Client: Which surface of the target, an ABC transporter ATPase from Tunicatimonas, does this 79-residue minibinder cover?

Consultant: It covers a patch of strands, a helix and the adjoining loops, where nonpolar side chains lie among glutamines and acidic residues. The structures are computed, and whether binding rises or falls is likewise a prediction that no measurement has confirmed.

Client: The target sequence is MYIPFDEMPDTARVWIYQANRSLNATEEDYAFQLGQQFANRWAAHGQPLQASVQLFHRYFLVVAVDEQHYAASGCSIDSSVAFVRELEQKFTLEQSALSFFDRTQIAFWQDEQVHLIPMAQAKMQIKEGDIQPDAITFDNNVPNKEAFNIRWKIPVKSSWLARYLPKVPSA

The starting binder is QSIFLNLKGFTPEQRRVLFAIARRYGERMTPREARDFRRGVRKIGQRSSDEAKAAAVARLQAAHEAGDFERIMAIMRAQ

Computed backbone of the complex, before any changes:
Amino acid sequence: MYIPFDEMPDTARVWIYQANRSLNATEEDYAFQLGQQFANRWAAHGQPLQASVQLFHRYFLVVAVDEQHYAASGCSIDSSVAFVRELEQKFTLEQSALSFFDRTQIAFWQDEQVHLIPMAQAKMQIKEGDIQPDAITFDNNVPNKEAFNIRWKIPVKSSWLARYLPKVPSA
Amino acid sequence: QSIFLNLKGFTPEQRRVLFAIARRYGERMTPREARDFRRGVRKIGQRSSDEAKAAAVARLQAAHEAGDFERIMAIMRAQ
Repeated sequence: MYIPFDEMPDTARVWIYQANRSLNATEEDYAFQLGQQFANRWAAHGQPLQASVQLFHRYFLVVAVDEQHYAASGCSIDSSVAFVRELEQKFTLEQSALSFFDRTQIAFWQDEQVHLIPMAQAKMQIKEGDIQPDAITFDNNVPNKEAFNIRWKIPVKSSWLARYLPKVPSA
Repeated sequence: QSIFLNLKGFTPEQRRVLFAIARRYGERMTPREARDFRRGVRKIGQRSSDEAKAAAVARLQAAHEAGDFERIMAIMRAQ
């Protein structure tokens, strides 16, 4: 059963899928419609799941499930991945394919926009000081809505990327 | 969308000018141009003089309003 994301409990389990390009307005609307249809039919052990699907910032597909009544099963999680793969197939452009599973890009937040930077270039820009310690990146591995609200957007200095910051001794 | 900027040392008004330039030219920059632009922004922001930063941003703004990308890059490379 589809539930708006803002109405999901803080304990709701989440998965965040980062696109390799932005979705346009038509793609966003269609992804939301398909996401509602998926959430309305999503079940574990024959029991309907209370779930949400929402896009954020034209790049992030967030799938959430309220496990207070019934937990997601391995088979129900596989069907959610199949849904995300269906979106990839529907939205492939002639010149650029859509992927939610491309791990070669790191997302940063600036100027109310997502900036995807290839992994090697992001590490270099951090080392050179073009991406500073308080720059905002995304932790797409947050496990639930509470963590999503608090630390999905996170400073580089507090993320796994902190290891690439230049070592600047105190004067 | 590949031009992420180090904005340390800039006012909100100065940041808006830098973002406007990045939005207009960022997708069309070569990798070398993008590196030079990012470095130039960082170097301007590191200046201790608020007047020097404001003067540099004012020159960038004027070049941007004129549509003069080559002048924008000349300003950045001079940093």

Consultant: The binder's N-terminal loop lies along the target, with F4 against target F108, Q110, H115, I131 and A135. From the binder's first helix, F19 and R23 reach target D111. From its second, R38 and R42 reach target D130. Each trial builds on the best design so far and is compared with it.

Client: Does Q1L/F19H improve complementarity with the target?

Consultant: No, predicted binding worsens. Binder position 1 has no stable contact either way. H19 hydrogen-bonds to target D111 but loses phenylalanine's contact with Q110. The salt bridge to D111 passes from binder R23 to R15, while binder F4 and L7 gain contacts. A polar ring may suit position 19 poorly, though the two changes cannot be separated.

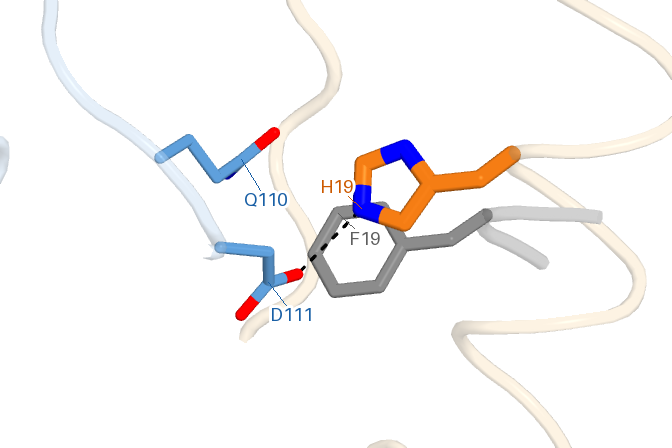
F19H beside target Q110 and D111, with the old side chain gray, the new one orange and target residues blue. Only one of the repeated predictions is pictured each time, with dashes for its possible hydrogen bonds; the text counts only contacts that most of the models share.

Client: Does I3F loosen the binder's hold?

Consultant: Yes, the predicted hold is greatly reduced. Both isoleucine and phenylalanine at this loop position only graze target Q110 and H115, so the contacts do not explain the loss.

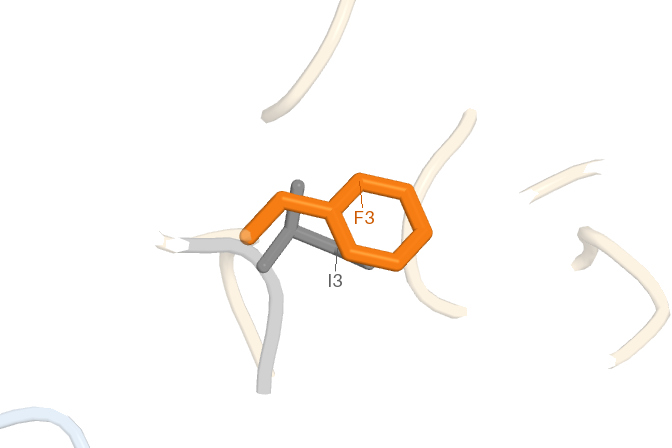
I3F, with no target residue near enough to be drawn.

Client: Is binding diminished in the R42K variant?

Consultant: No, it is predicted to be about the same. Lysine keeps the salt bridge to target D130, though it leaves G129. Binder R38 loses its contacts with target Q125 and D130, and binder N6 its contact with Q132, while binder F4 and L7 gain target I117 and Q110. Keeping a positive charge may be what matters here. The starting design stays.

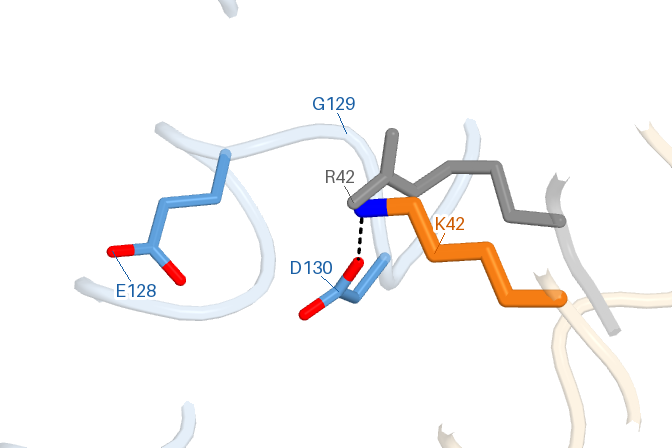
R42K with target E128, G129 and D130.

Client: If F19L is the only difference, does binding remain the same?

Consultant: No, it is predicted to increase. Leucine rests against target Q110 and D111 just as phenylalanine does, and binder R23 gains a hydrogen bond to the D111 backbone. The smaller nonpolar side chain may cover this spot while letting the first helix settle more comfortably. F19L is carried forward.

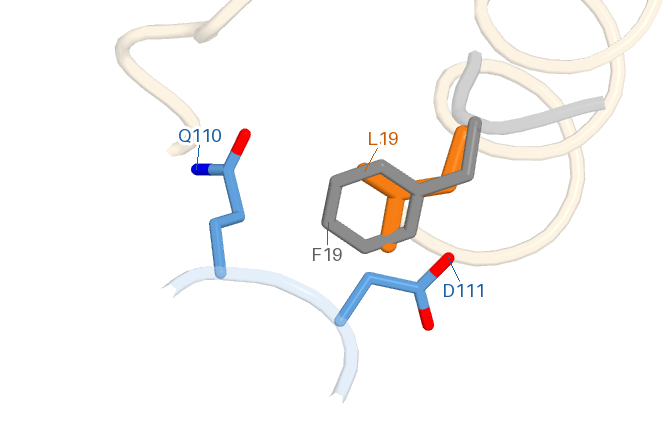
F19L beside target Q110 and D111.

Client: Does S2N make for a better fit?

Consultant: No, modelled binding worsens. In the binder's loop, S2 hydrogen-bonds to target H115. Asparagine keeps that bond, adds one to the L116 backbone and lies against both residues. The contacts do not account for the decline, which shows that extra contacts need not mean a better design.

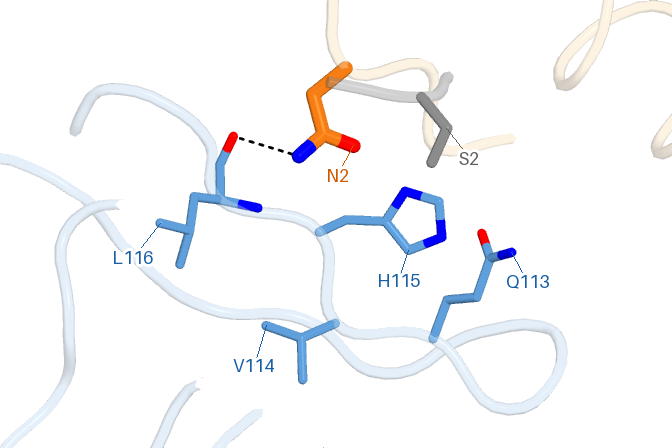
S2N with target Q113, V114, H115 and L116.

Client: Does L19Q weaken the hold on the target?

Consultant: Yes, the computed hold is reduced. Glutamine still meets target D111 but loses Q110, and binder R23 loses its bond to the D111 backbone. As with histidine, a polar side chain lets go of Q110, which suggests that nonpolar contact suits this position despite its polar neighbors.

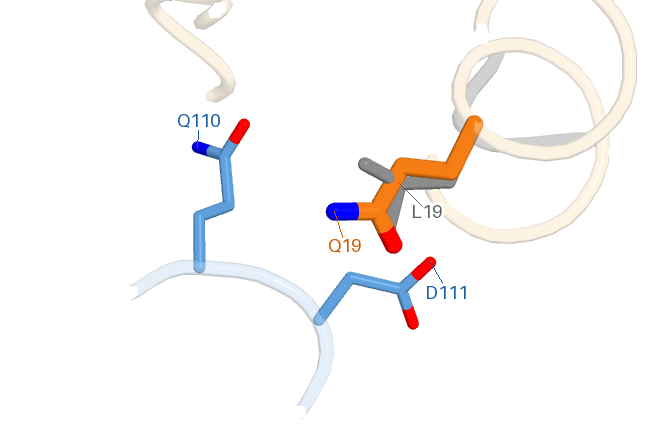
L19Q beside target Q110 and D111.

Client: Is binding diminished with S2Y/A20R?

Consultant: Yes, the prediction is much weaker binding. Tyrosine gives up serine's hydrogen bond and only brushes target H115. Position 20, in the binder's first helix, has no lasting target contact before or after. The lost bond is a plausible cause, but A20R may contribute.

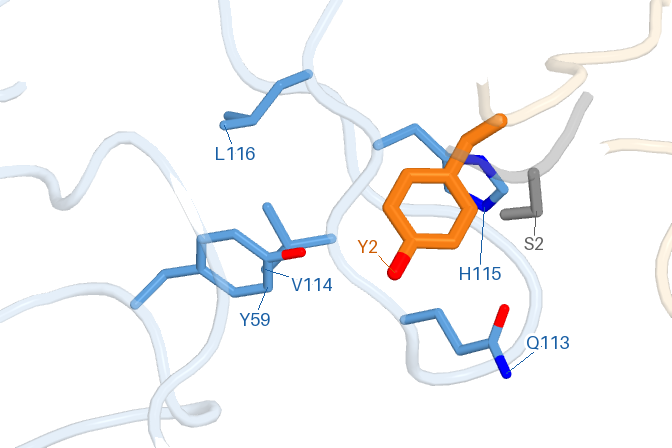
S2Y with target Y59, Q113, V114, H115 and L116.

Client: With F4I/P31F as the only difference, does binding stay the same?

Consultant: No, it is expected to increase. Binder I4 keeps target F108, Q110, H115 and I131, and exchanges A135 for I117. In the second helix, F31 reaches target Q121, where proline has no stable contact. Binder R23 loses its bond to the D111 backbone. Branched isoleucine may nestle better in this largely nonpolar patch, and F31 widens the interface, but neither can take the credit alone. Both are carried forward with F19L.

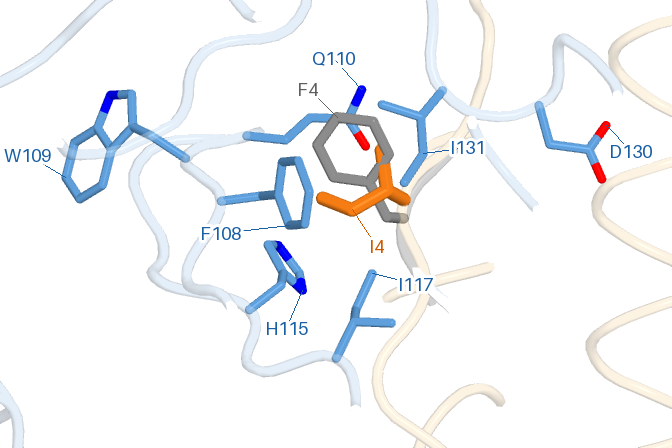
F4I among target F108, W109, Q110, H115, I117, D130 and I131.

Client: Does N6Q improve complementarity?

Consultant: No, predicted binding worsens sharply. Binder N6 hydrogen-bonds to the backbone of target G129, pairs backbone to backbone with D130, and lies against D130 and Q132. Glutamine retains only the Q132 contact, and binder R42 no longer rests against G129 and D130. One extra methylene probably puts the amide out of register with this target loop.

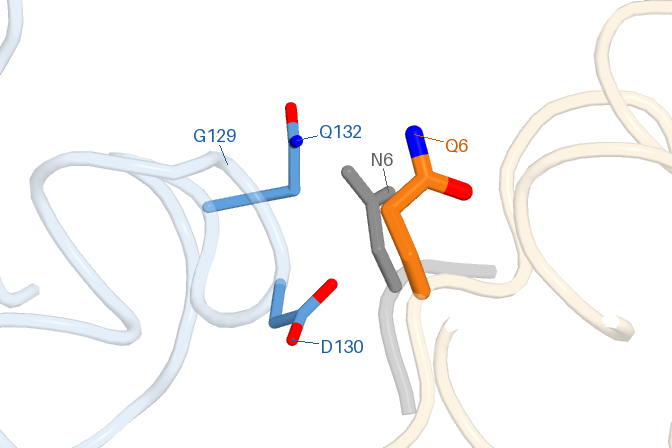
N6Q with target G129, D130 and Q132.

Client: Does L19M/R42E reduce the binder's grip?

Consultant: Yes, the modelled grip is far weaker, and the binder sits in a different pose. In the best design so far, R42 forms a salt bridge with target D130, lies against G129 and bonds to the E128 backbone. Glutamate keeps none of this, and binder M19 meets D130 instead of Q110 and D111. Repulsion from the acidic target residues is a likely cause, although methionine's share is unknown.

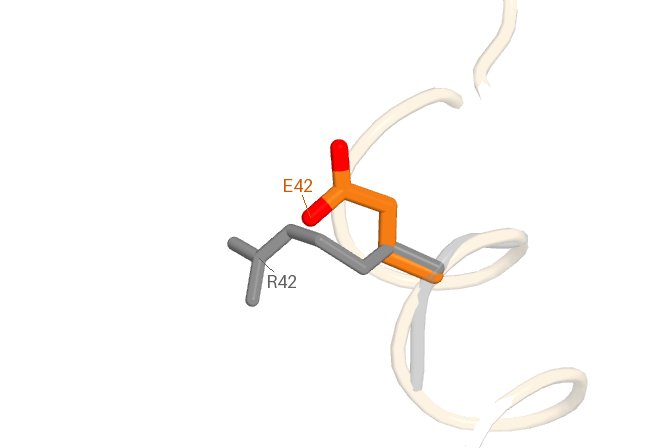
R42E, with the old binder laid onto the new pose and no target residue near enough to be drawn.

Client: Is binding diminished in the S2V variant?

Consultant: Yes, it is predicted to fall. Valine touches target H115 but has no hydroxyl to bond with it, and binder F31 loses target Q121. Since asparagine keeps the bond and also fares worse, serine's advantage may lie in being both small and polar.

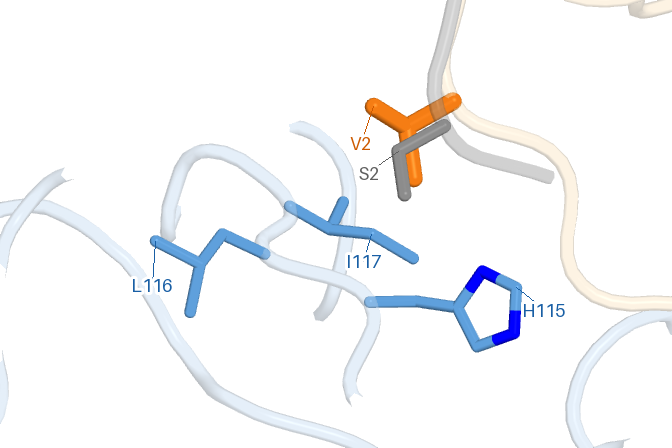
S2V with target H115, L116 and I117.

Client: If I3M/R23N is the only difference, is binding unchanged?

Consultant: No, computed binding decreases. Binder M3 gains a backbone hydrogen bond to target H115. But short, neutral N23 loses arginine's salt bridge and contact with target D111, and merely grazes Q113. Binder R42 also rests less closely against target D130. Losing the charge pair may outweigh the new bond, though neither change is tested alone.

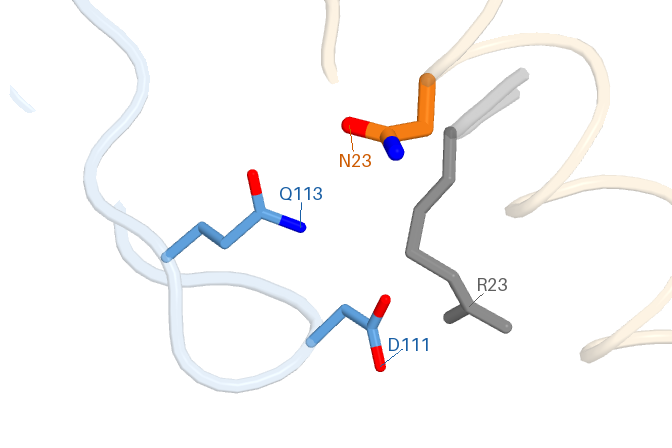
R23N with target D111 and Q113.

Client: Does K8Y/R38T improve the fit?

Consultant: No, predicted binding is about unchanged. Binder position 8 loses its backbone hydrogen bond to target Q132. T38 gives up the salt bridge to target D130 and hydrogen-bonds to Q125, which arginine rests against. Meanwhile binder Q1 gains target P118, and binder S2 gains contact with H115 and a backbone bond to L116. Gains may offset losses, so the best design so far stays.

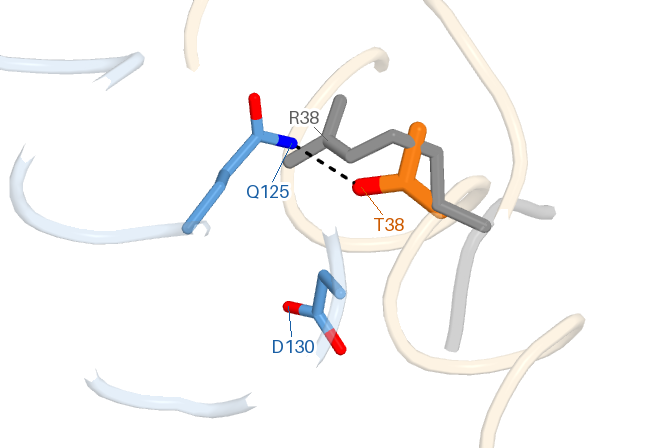
R38T with target Q125 and D130.

Client: Does N6S reduce the hold?

Consultant: Yes, the expected hold is greatly reduced. Serine still lies against target D130 and Q132 and hydrogen-bonds to Q132, but the bonds to the G129 and D130 backbones are gone. The new bond appears a poor substitute for that pair.

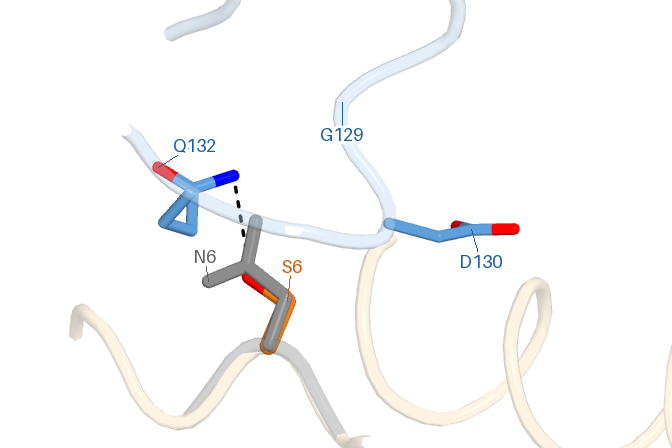
N6S with target G129, D130 and Q132.

Client: Is binding diminished with N6G?

Consultant: Yes, it is predicted to drop, though less than with glutamine or serine. Glycine loses the same two bonds and only skims target D130 and Q132. Binder L7 gains a backbone bond to Q132, so a more flexible loop may recover part of the loss.

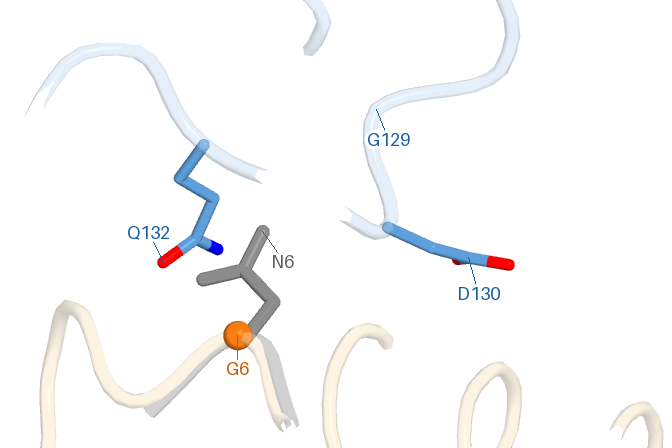
N6G with target G129, D130 and Q132.

Client: If S2M/R39S is the only difference, does binding remain the same?

Consultant: No, modelled binding decreases steeply. Binder M2 loses the hydrogen bond to target H115 and has only glancing contact with it and I117. In the second helix, R39 just brushes target D130, and serine makes no stable contact. Binder F31 loses target Q121, and binder R42 rests less closely against D130. The result fits a preference for serine at position 2, but removing a positive charge near D130 could also matter.

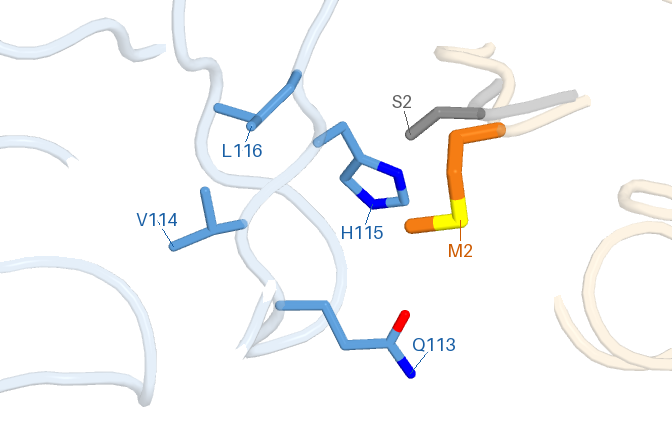
S2M with target Q113, V114, H115 and L116.

Client: Which design is best overall?

Consultant: The one carrying F4I/F19L/P31F. It is predicted to bind far better than the starting design, and its interface is modelled with confidence.

Its sequence is QSIILNLKGFTPEQRRVLLAIARRYGERMTFREARDFRRGVRKIGQRSSDEAKAAAVARLQAAHEAGDFERIMAIMRAQ

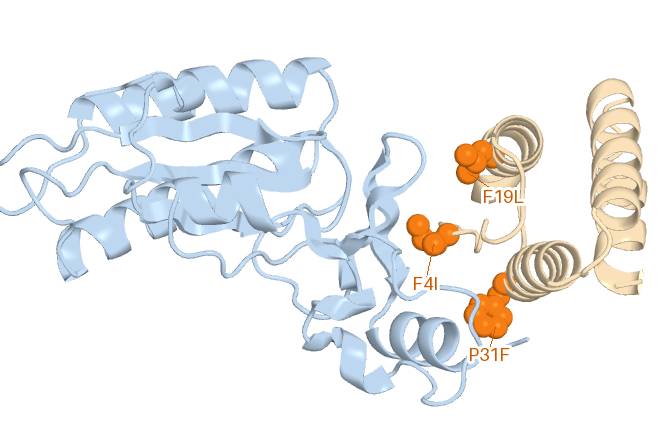
The final complex, with the target pale blue, the binder pale orange and side chains that differ from the start as orange spheres.

Client: What does this target want from a binder?

Consultant: The predictions favor a closely fitted N-terminal loop. That means a small, polar serine at position 2 for target H115, a nonpolar residue such as isoleucine at 4 for the patch around target F108, I117 and I131, and asparagine at 6 for the target's G129 and D130 backbone. Backbone bonds from binder L5 and K8 to target Q110 and Q132 complete the fit.

In the helices, they favor leucine at 19 against target Q110 and D111, arginine at 23 for D111, and a positive charge at 42 for D130. Phenylalanine at 31 against target Q121 may help, though it is only tested alongside F4I. Binder R38 appears more replaceable.

They disfavor larger side chains at 2, phenylalanine at 3, glutamine, serine or glycine at 6, polar residues at 19 and, probably, an acidic residue at 42 facing the target's own acidic residues.